The target is a cinnamoyl ester hydrolase from Pseudomonadota, possibly just one domain of it.

Target sequence: MTQRGRLYGCPVEFALDALGGKWKTVIIARIKQGPLRYSELRRMIPSLSDKMLTQRLADLVEIGFVVLETSPDGKGRYALTERGQDLAAALQALYDWGSVHGRAEGVRFRSDIEAAA

Starting antibody Fv, numbered sequentially along each chain: VH: QVQLVQSGSEVKKPGASVKVSCKASGYTFENLTISWVRQAPGQGLEWMGWILPISGYTKYGNNLQGRVTVTTDTSTATAYMEVRSLTSDDTAVYYCARPAGIGFDLTPAVWGQGTLVTVSS VL: DVVMTQSPLSLPVTLGQPASISCRSSQSLDDRFGKASLNWFQQRPGQSPRRLIYKVSNRSSGVPDRFSGSGSGTTFTLKISRVEAEDVGIYYCMQDLKYPYTFGQGTKVEIK

All structures and binding outcomes here are computational estimates, and none has been measured.

What happens when the first mutant combines heavy-chain T33F, L52I and R98L? In the parent sequence, meaning the best design so far, Thr33 contacts target Gln33, Leu52 lies against target Gln33 and Leu36, and Arg98 hydrogen-bonds to the backbone of target Ala115.

Result: The mutant is predicted to bind more weakly and is set aside. Phe33 and Ile52 keep the old contacts, but Leu98 cannot make arginine's side-chain hydrogen bond, and heavy-chain contacts with target Glu114 also disappear. Loosening this edge may contribute.

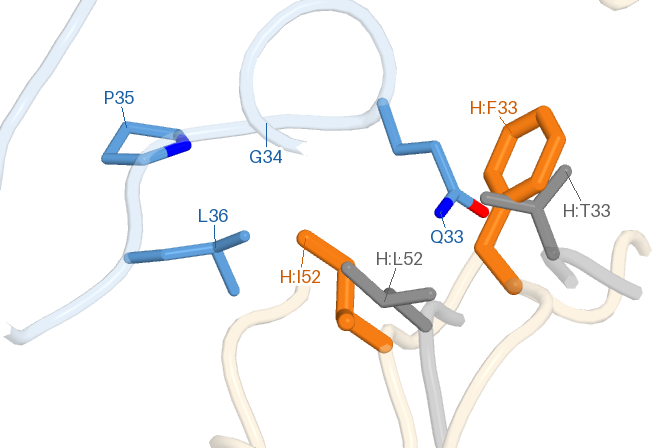
Heavy-chain L52I and T33F near target Gln33, Gly34 and Leu36, with old side chains gray, new ones orange and target residues blue. Each close-up shows one of several predicted models, with close polar atoms joined by dashes; the text goes by what most predictions agree on, which may be fewer bonds.

How do heavy-chain S55D and F104K fare with light-chain K35L? Ser55 grazes target Pro35, Leu36 and Glu40, and Lys35 touches target Ala89. Phe104 nestles among target Thr25, Ile28, Ala29, Ala88, Leu91 and Gln92.

Result: Predicted binding is far worse, with no reliable binding arrangement, so the parent sequence stays. Putting a charge into the largely nonpolar pocket around Phe104 is a plausible cause, though no substitution is tested alone.

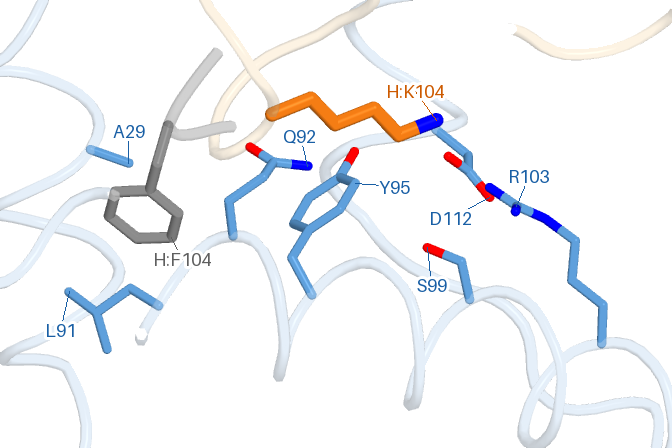
Heavy-chain F104K, overlaid on the earlier design's pose, near target Ala29, Leu91, Gln92 and Tyr95.

What about heavy-chain T28P with L52I? Thr28 makes a backbone-to-backbone hydrogen bond with target Glu114, while Leu52 touches target Gln33 and Leu36.

Result: The pair is predicted to be damaging and is dropped. Proline has no backbone NH to donate, which may explain why the Glu114 bond goes. Ile52 exchanges target Leu36 for Gly34.

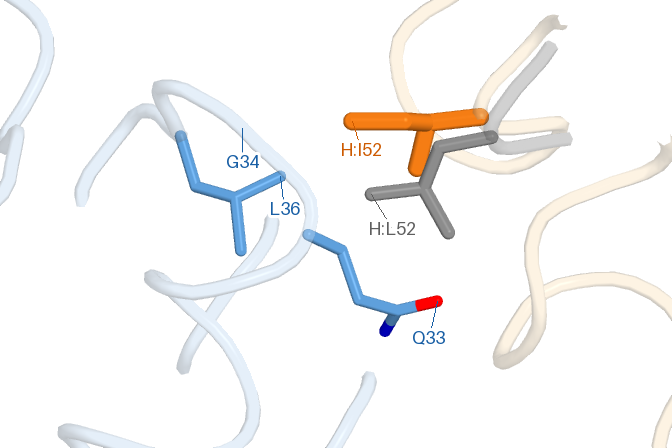
Heavy-chain L52I beside target Gln33, Gly34 and Leu36.

What follows from heavy-chain Y27D, Y57F and F104D? Tyr27 rests against target Ala115 and Ala116, Tyr57 covers target Gly34 and Pro35, and Phe104 occupies its helical pocket.

Result: This mutant is predicted to bind much more weakly, cannot be placed reliably and is discarded. Two aromatic rings give way to carboxylates, which are costly to remove from water and probably suit neither nonpolar patch.

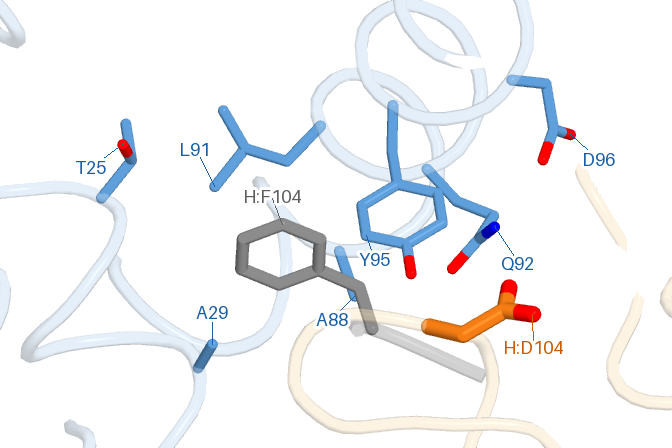
Heavy-chain F104D, overlaid on the earlier design's pose, among target Thr25, Ala29, Ala88, Leu91 and Gln92.

How does the interface respond to heavy-chain I54Y, I102Q and F104I? Ile54 contacts target Glu40, Arg43 and Met44, Ile102 contacts target Arg30 and Glu114, and Phe104 sits between target helices.

Result: The mutant is predicted to bind far worse, again without a dependable pose, and the parent sequence remains. Isoleucine is nonpolar but may fill the pocket poorly compared with a flat ring. The other substitutions could also be responsible.

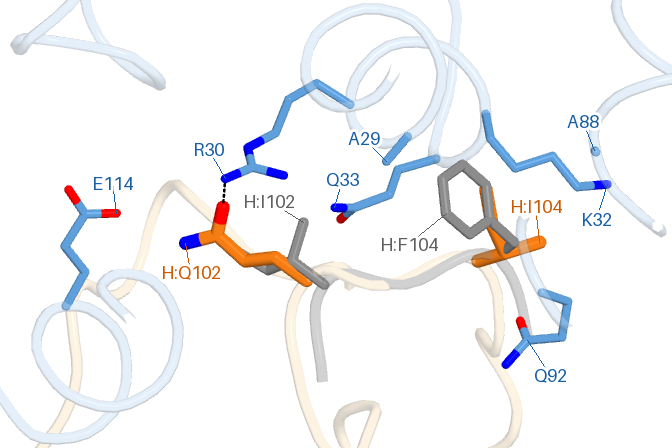
Heavy-chain F104I and I102Q near target Ala29, Arg30, Ala88, Gln92 and Glu114.

What do heavy-chain N31P and G103R do alongside light-chain R32S? Asn31 touches target Met44 and hydrogen-bonds through its backbone to target Gln33. Gly103 skims target Ala29, Gln92 and Tyr95, and Arg32 forms a salt bridge with target Asp86.

Result: Weaker binding is predicted, so none is kept. Arg103 reaches target Tyr95 and pairs with target Asp96, but the Asp86 salt bridge is gone and Pro31 makes only faint contact. The new charge pair apparently does not offset the losses.

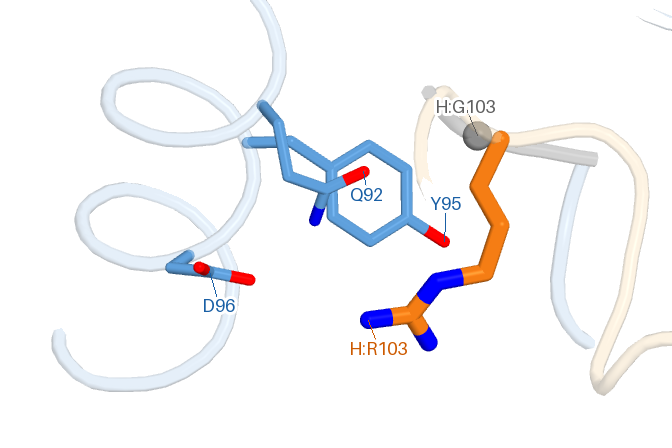
Heavy-chain G103R with target Gln92, Tyr95 and Asp96.

What is the effect of heavy-chain G26T and Y27M? Gly26 shares a backbone hydrogen bond with target Ala117, and Tyr27 lies against target Ala115 and Ala116.

Result: The mutant is predicted to bind worse and is left behind. Thr26 has no lasting contact, Met27 shifts to target Ala117, and heavy-chain hydrogen bonds to target Glu114 and Ala115 vanish. Glycine may permit a loop shape that other residues resist.

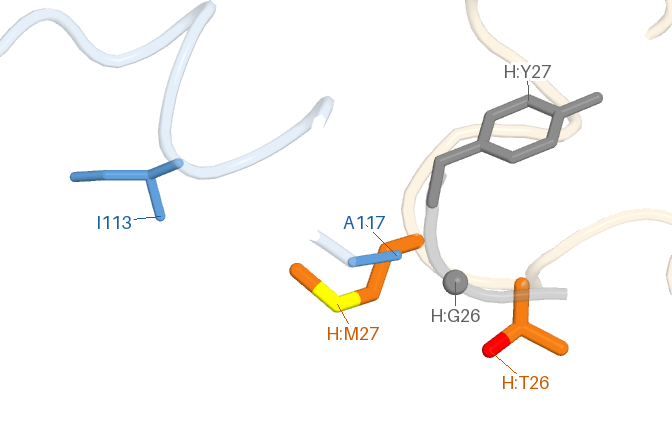
Heavy-chain Y27M and G26T near target Ile113 and Ala117, with the old binder overlaid on the new pose.

And heavy-chain G26P with Y57N? Gly26 bonds to the backbone of target Ala117, while the Tyr57 ring covers target Gly34 and Pro35.

Result: These substitutions are predicted to be highly damaging and are rejected. Asn57 trades ring packing for a hydrogen bond to the backbone of target Pro35. Pro26 loses its hold, and the bonds to target Glu114 and Ala115 go again, consistent with this loop needing glycine's flexibility.

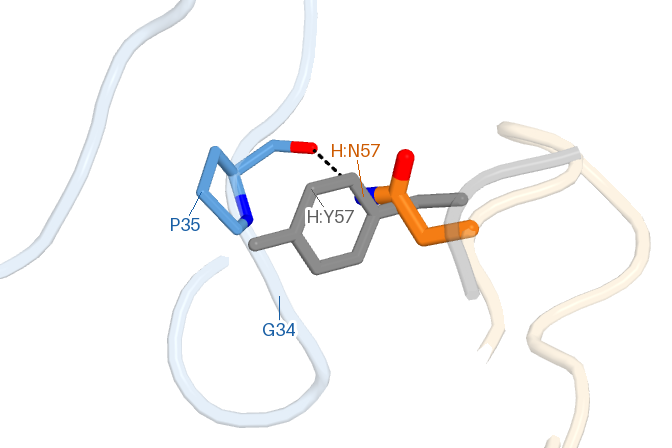
Heavy-chain Y57N beside target Gly34 and Pro35.

How does a mutant with heavy-chain G26V and L32E compare? Gly26 meets target Ala117, and Leu32 makes a nonpolar contact with target Ala115.

Result: Binding is predicted to be much weaker, with no trustworthy pose, and the parent sequence stands. Branched valine may strain the loop, while glutamate would put a charge against an alanine methyl group.

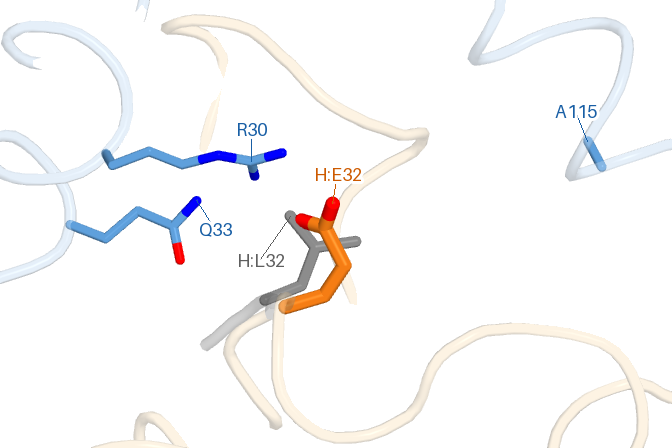
Heavy-chain L32E near target Arg30, Gln33 and Ala115.

What comes of heavy-chain T33R and I102Y? Thr33 touches target Gln33 and hydrogen-bonds to it through the backbone. Ile102 lies against target Arg30 and Glu114.

Result: This mutant is predicted to bind more tightly and becomes the parent sequence. Arg33 adds hydrogen bonds to the backbone of target Lys32 and Gln33, while Tyr102 contacts target Arg30 and Ser111. Arginine's long reach probably suits the carbonyls exposed at this helix end, although the two substitutions cannot be credited separately.

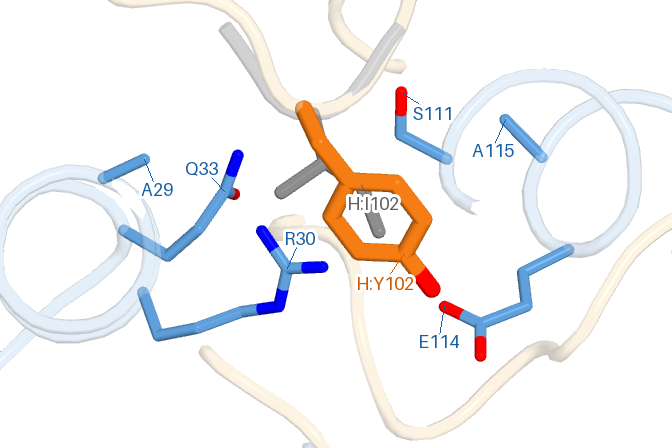
Heavy-chain I102Y near target Arg30, Ser111 and Glu114.

What happens with heavy-chain L52N and I54L? Leu52 now touches target Gln33, Gly34 and Leu36, and Ile54 meets target Glu40, Arg43 and Met44.

Result: The mutant is predicted to bind far worse and is dropped. Asn52 hydrogen-bonds to the backbone of target Gly34 but loses target Leu36. Leu54 picks up Leu36 and leaves target Arg43, which also loses its salt bridge with heavy-chain Glu30. These exchanges do not clearly explain so large a decline.

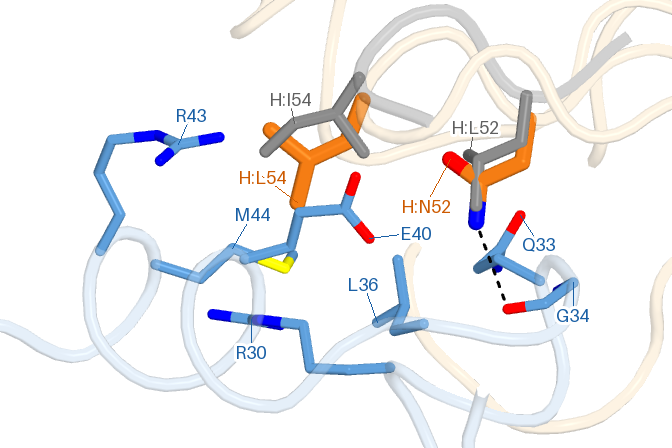
Heavy-chain I54L and L52N near target Gln33, Gly34, Leu36, Glu40, Arg43 and Met44.

How do heavy-chain L52Y and L106R perform? Leu52 spans target Gln33, Gly34 and Leu36, while Leu106 leans on target Lys32 and Gln33.

Result: A large loss of binding is predicted, leaving the parent sequence unchanged. Tyr52 adds contact with target Met44 and a hydrogen bond to the backbone of target Arg30. However, Arg106 brings a positive charge close to target Lys32, and repulsion may outweigh those gains.

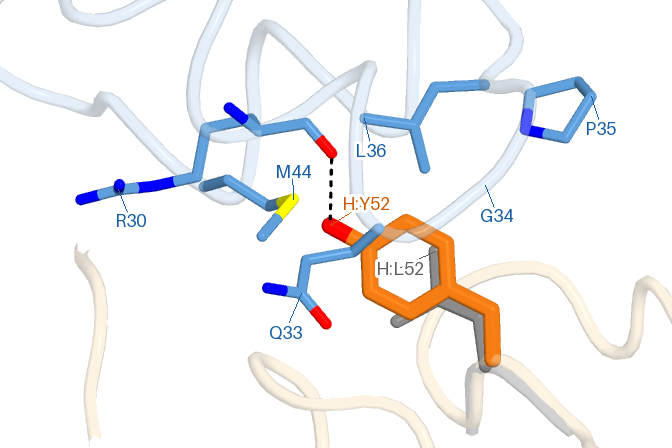
Heavy-chain L52Y among target Arg30, Gln33, Gly34, Leu36 and Met44.

What do heavy-chain G101S and F104M bring? Gly101 only brushes target Gln33. Phe104 now touches target Ile28, Ala29, Lys32, Ala88, Leu91, Gln92 and Tyr95.

Result: This pair is predicted to bind more weakly and is not retained. Ser101 remains peripheral, and Met104 keeps most pocket contacts but loses target Tyr95. Flexible methionine seems to enter the pocket without fully replacing the ring.

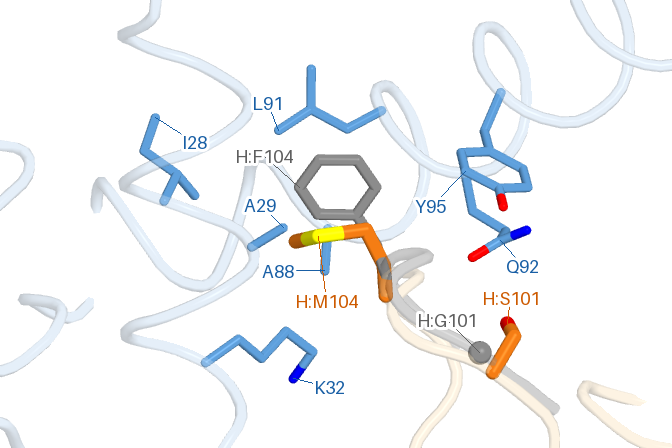
Heavy-chain F104M and G101S near target Ile28, Ala29, Leu91, Gln92 and Tyr95.

What if heavy-chain L52Q and L106T are combined with light-chain G34S? Leu52 contacts target Gln33, Gly34 and Leu36, Leu106 contacts target Lys32 and Gln33, and the light-chain glycine has no persistent partner.

Result: The combination is predicted to be advantageous, and all three substitutions enter the parent sequence. Gln52 and Thr106 preserve the old contacts, Ser34 grazes target Ala89, and heavy-chain Ser55 gains a hydrogen bond to the backbone of target Pro35. Neutral polar groups may suit this partly polar surface. The salt bridge from heavy-chain Glu30 to target Arg43 disappears here too, so it seems dispensable.

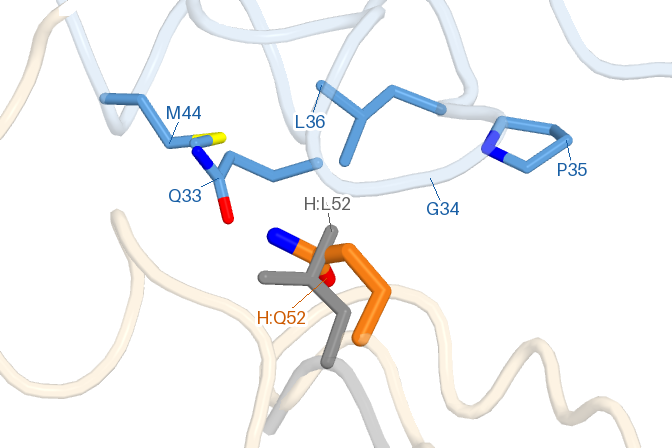
Heavy-chain L52Q with target Gln33, Gly34, Pro35 and Leu36.

What is the outcome of heavy-chain N31P and L32F? At this stage Asn31 touches target Arg30, and Leu32 touches target Gln33.

Result: The mutant is predicted to bind much worse and is discarded. Pro31 moves to target Met44 and Phe32 to target Glu114 and Ala115. Neighboring residues regain contacts with the target's tail, but heavy-chain Ser55 loses target Pro35 and Leu36, and Phe104 loses target Thr25. The binder may be shifting toward the tail at the expense of the central site.

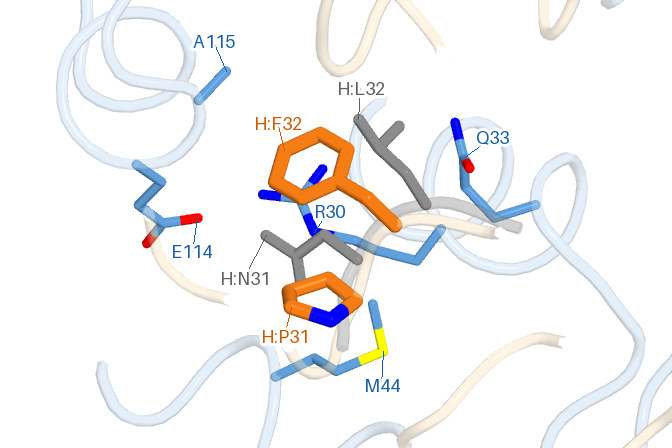
Heavy-chain N31P and L32F near target Arg30, Gln33, Met44, Glu114 and Ala115.

How do heavy-chain I54V, G101N and D105Y affect the complex? Ile54 touches target Glu40, Arg43 and Met44, Gly101 skims target Gln33, and Asp105 rests on target Gln92, hydrogen-bonding through its backbone.

Result: Tighter binding is predicted, and this mutant becomes the parent sequence. Val54 exchanges target Arg43 for Leu36, and Asn101 reaches target Tyr95. Tyr105 keeps the backbone bond while covering target Ala88 and Ala89, and heavy-chain Phe104 gains contact with target Tyr95. Broader packing along this helix is a likely benefit, though no substitution is isolated.

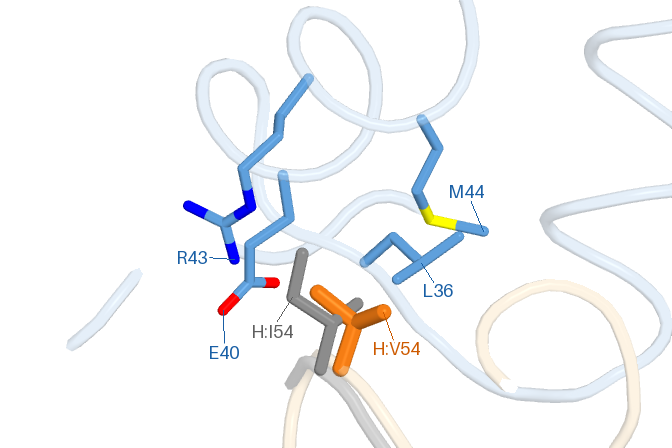
Heavy-chain I54V with target Leu36, Glu40, Arg43 and Met44.

What happens with heavy-chain Y102R and G103S? Tyr102 contacts target Ser111, while Gly103 lies lightly against target Ala29, Gln33, Gln92 and Tyr95.

Result: The mutant is predicted to bind far more weakly and is not adopted. Arg102 forms a salt bridge with target Glu114, and Ser103 hydrogen-bonds to target Gln92. Yet heavy-chain Asn101 loses target Tyr95, Phe104 loses target Ile28, and Tyr105 loses its bond to target Gln92. The new polar contacts seem to come with an unseated loop.

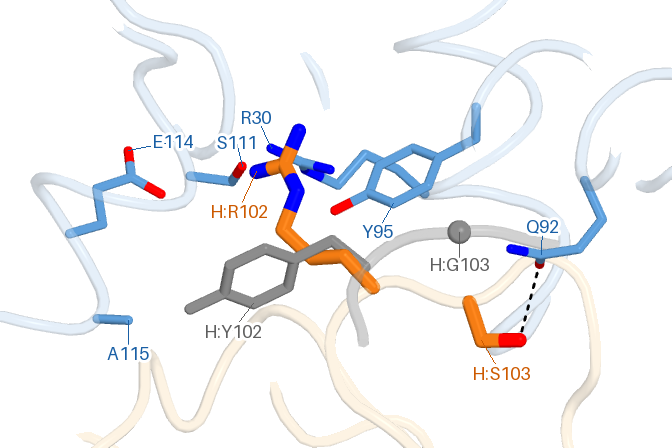
Heavy-chain Y102R and G103S near target Gln92, Tyr95, Ser111 and Glu114.

The best design overall carries heavy-chain T33R, L52Q, I54V, G101N, I102Y, D105Y and L106T with light-chain G34S. It is predicted to bind far better than the starting antibody, through a confidently modelled interface.

Final sequence: VH: QVQLVQSGSEVKKPGASVKVSCKASGYTFENLRISWVRQAPGQGLEWMGWIQPVSGYTKYGNNLQGRVTVTTDTSTATAYMEVRSLTSDDTAVYYCARPANYGFYTTPAVWGQGTLVTVSS VL: DVVMTQSPLSLPVTLGQPASISCRSSQSLDDRFSKASLNWFQQRPGQSPRRLIYKVSNRSSGVPDRFSGSGSGTTFTLKISRVEAEDVGIYYCMQDLKYPYTFGQGTKVEIK

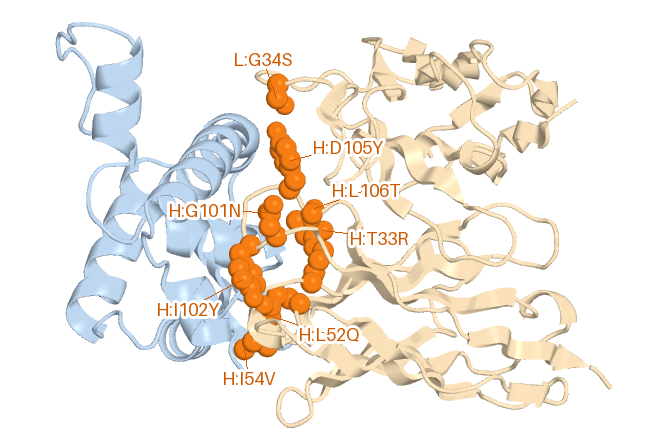
The whole final complex, with the target pale blue, the binder pale orange and side chains that differ from the start as orange spheres.

For this target, the predictions favor an aromatic anchor, heavy-chain Phe104, in the pocket lined by target Ile28, Ala29, Ala88, Leu91 and Tyr95. Around it, the favored heavy chain has tyrosines at 102 and 105, asparagine at 101, glycine at 103 and a small neutral residue at 106.

A second patch runs from target Lys32 to Leu36 and on to Met44. It appears to suit the hydrogen-bond donors of heavy-chain Arg33 and Ser55, a neutral glutamine at 52, a compact nonpolar residue at 54 and a ring at 57 over target Pro35. Light-chain Arg32 supplies a positive partner for target Asp86.

The predictions argue against replacing heavy-chain Gly26, Gly103 or Phe104, putting proline at heavy-chain 28 or 31, and placing positive charge beside target Lys32. Because the substitutions came in groups, these preferences remain inferences. An added salt bridge or hydrogen bond is not expected to help if the surrounding packing is lost.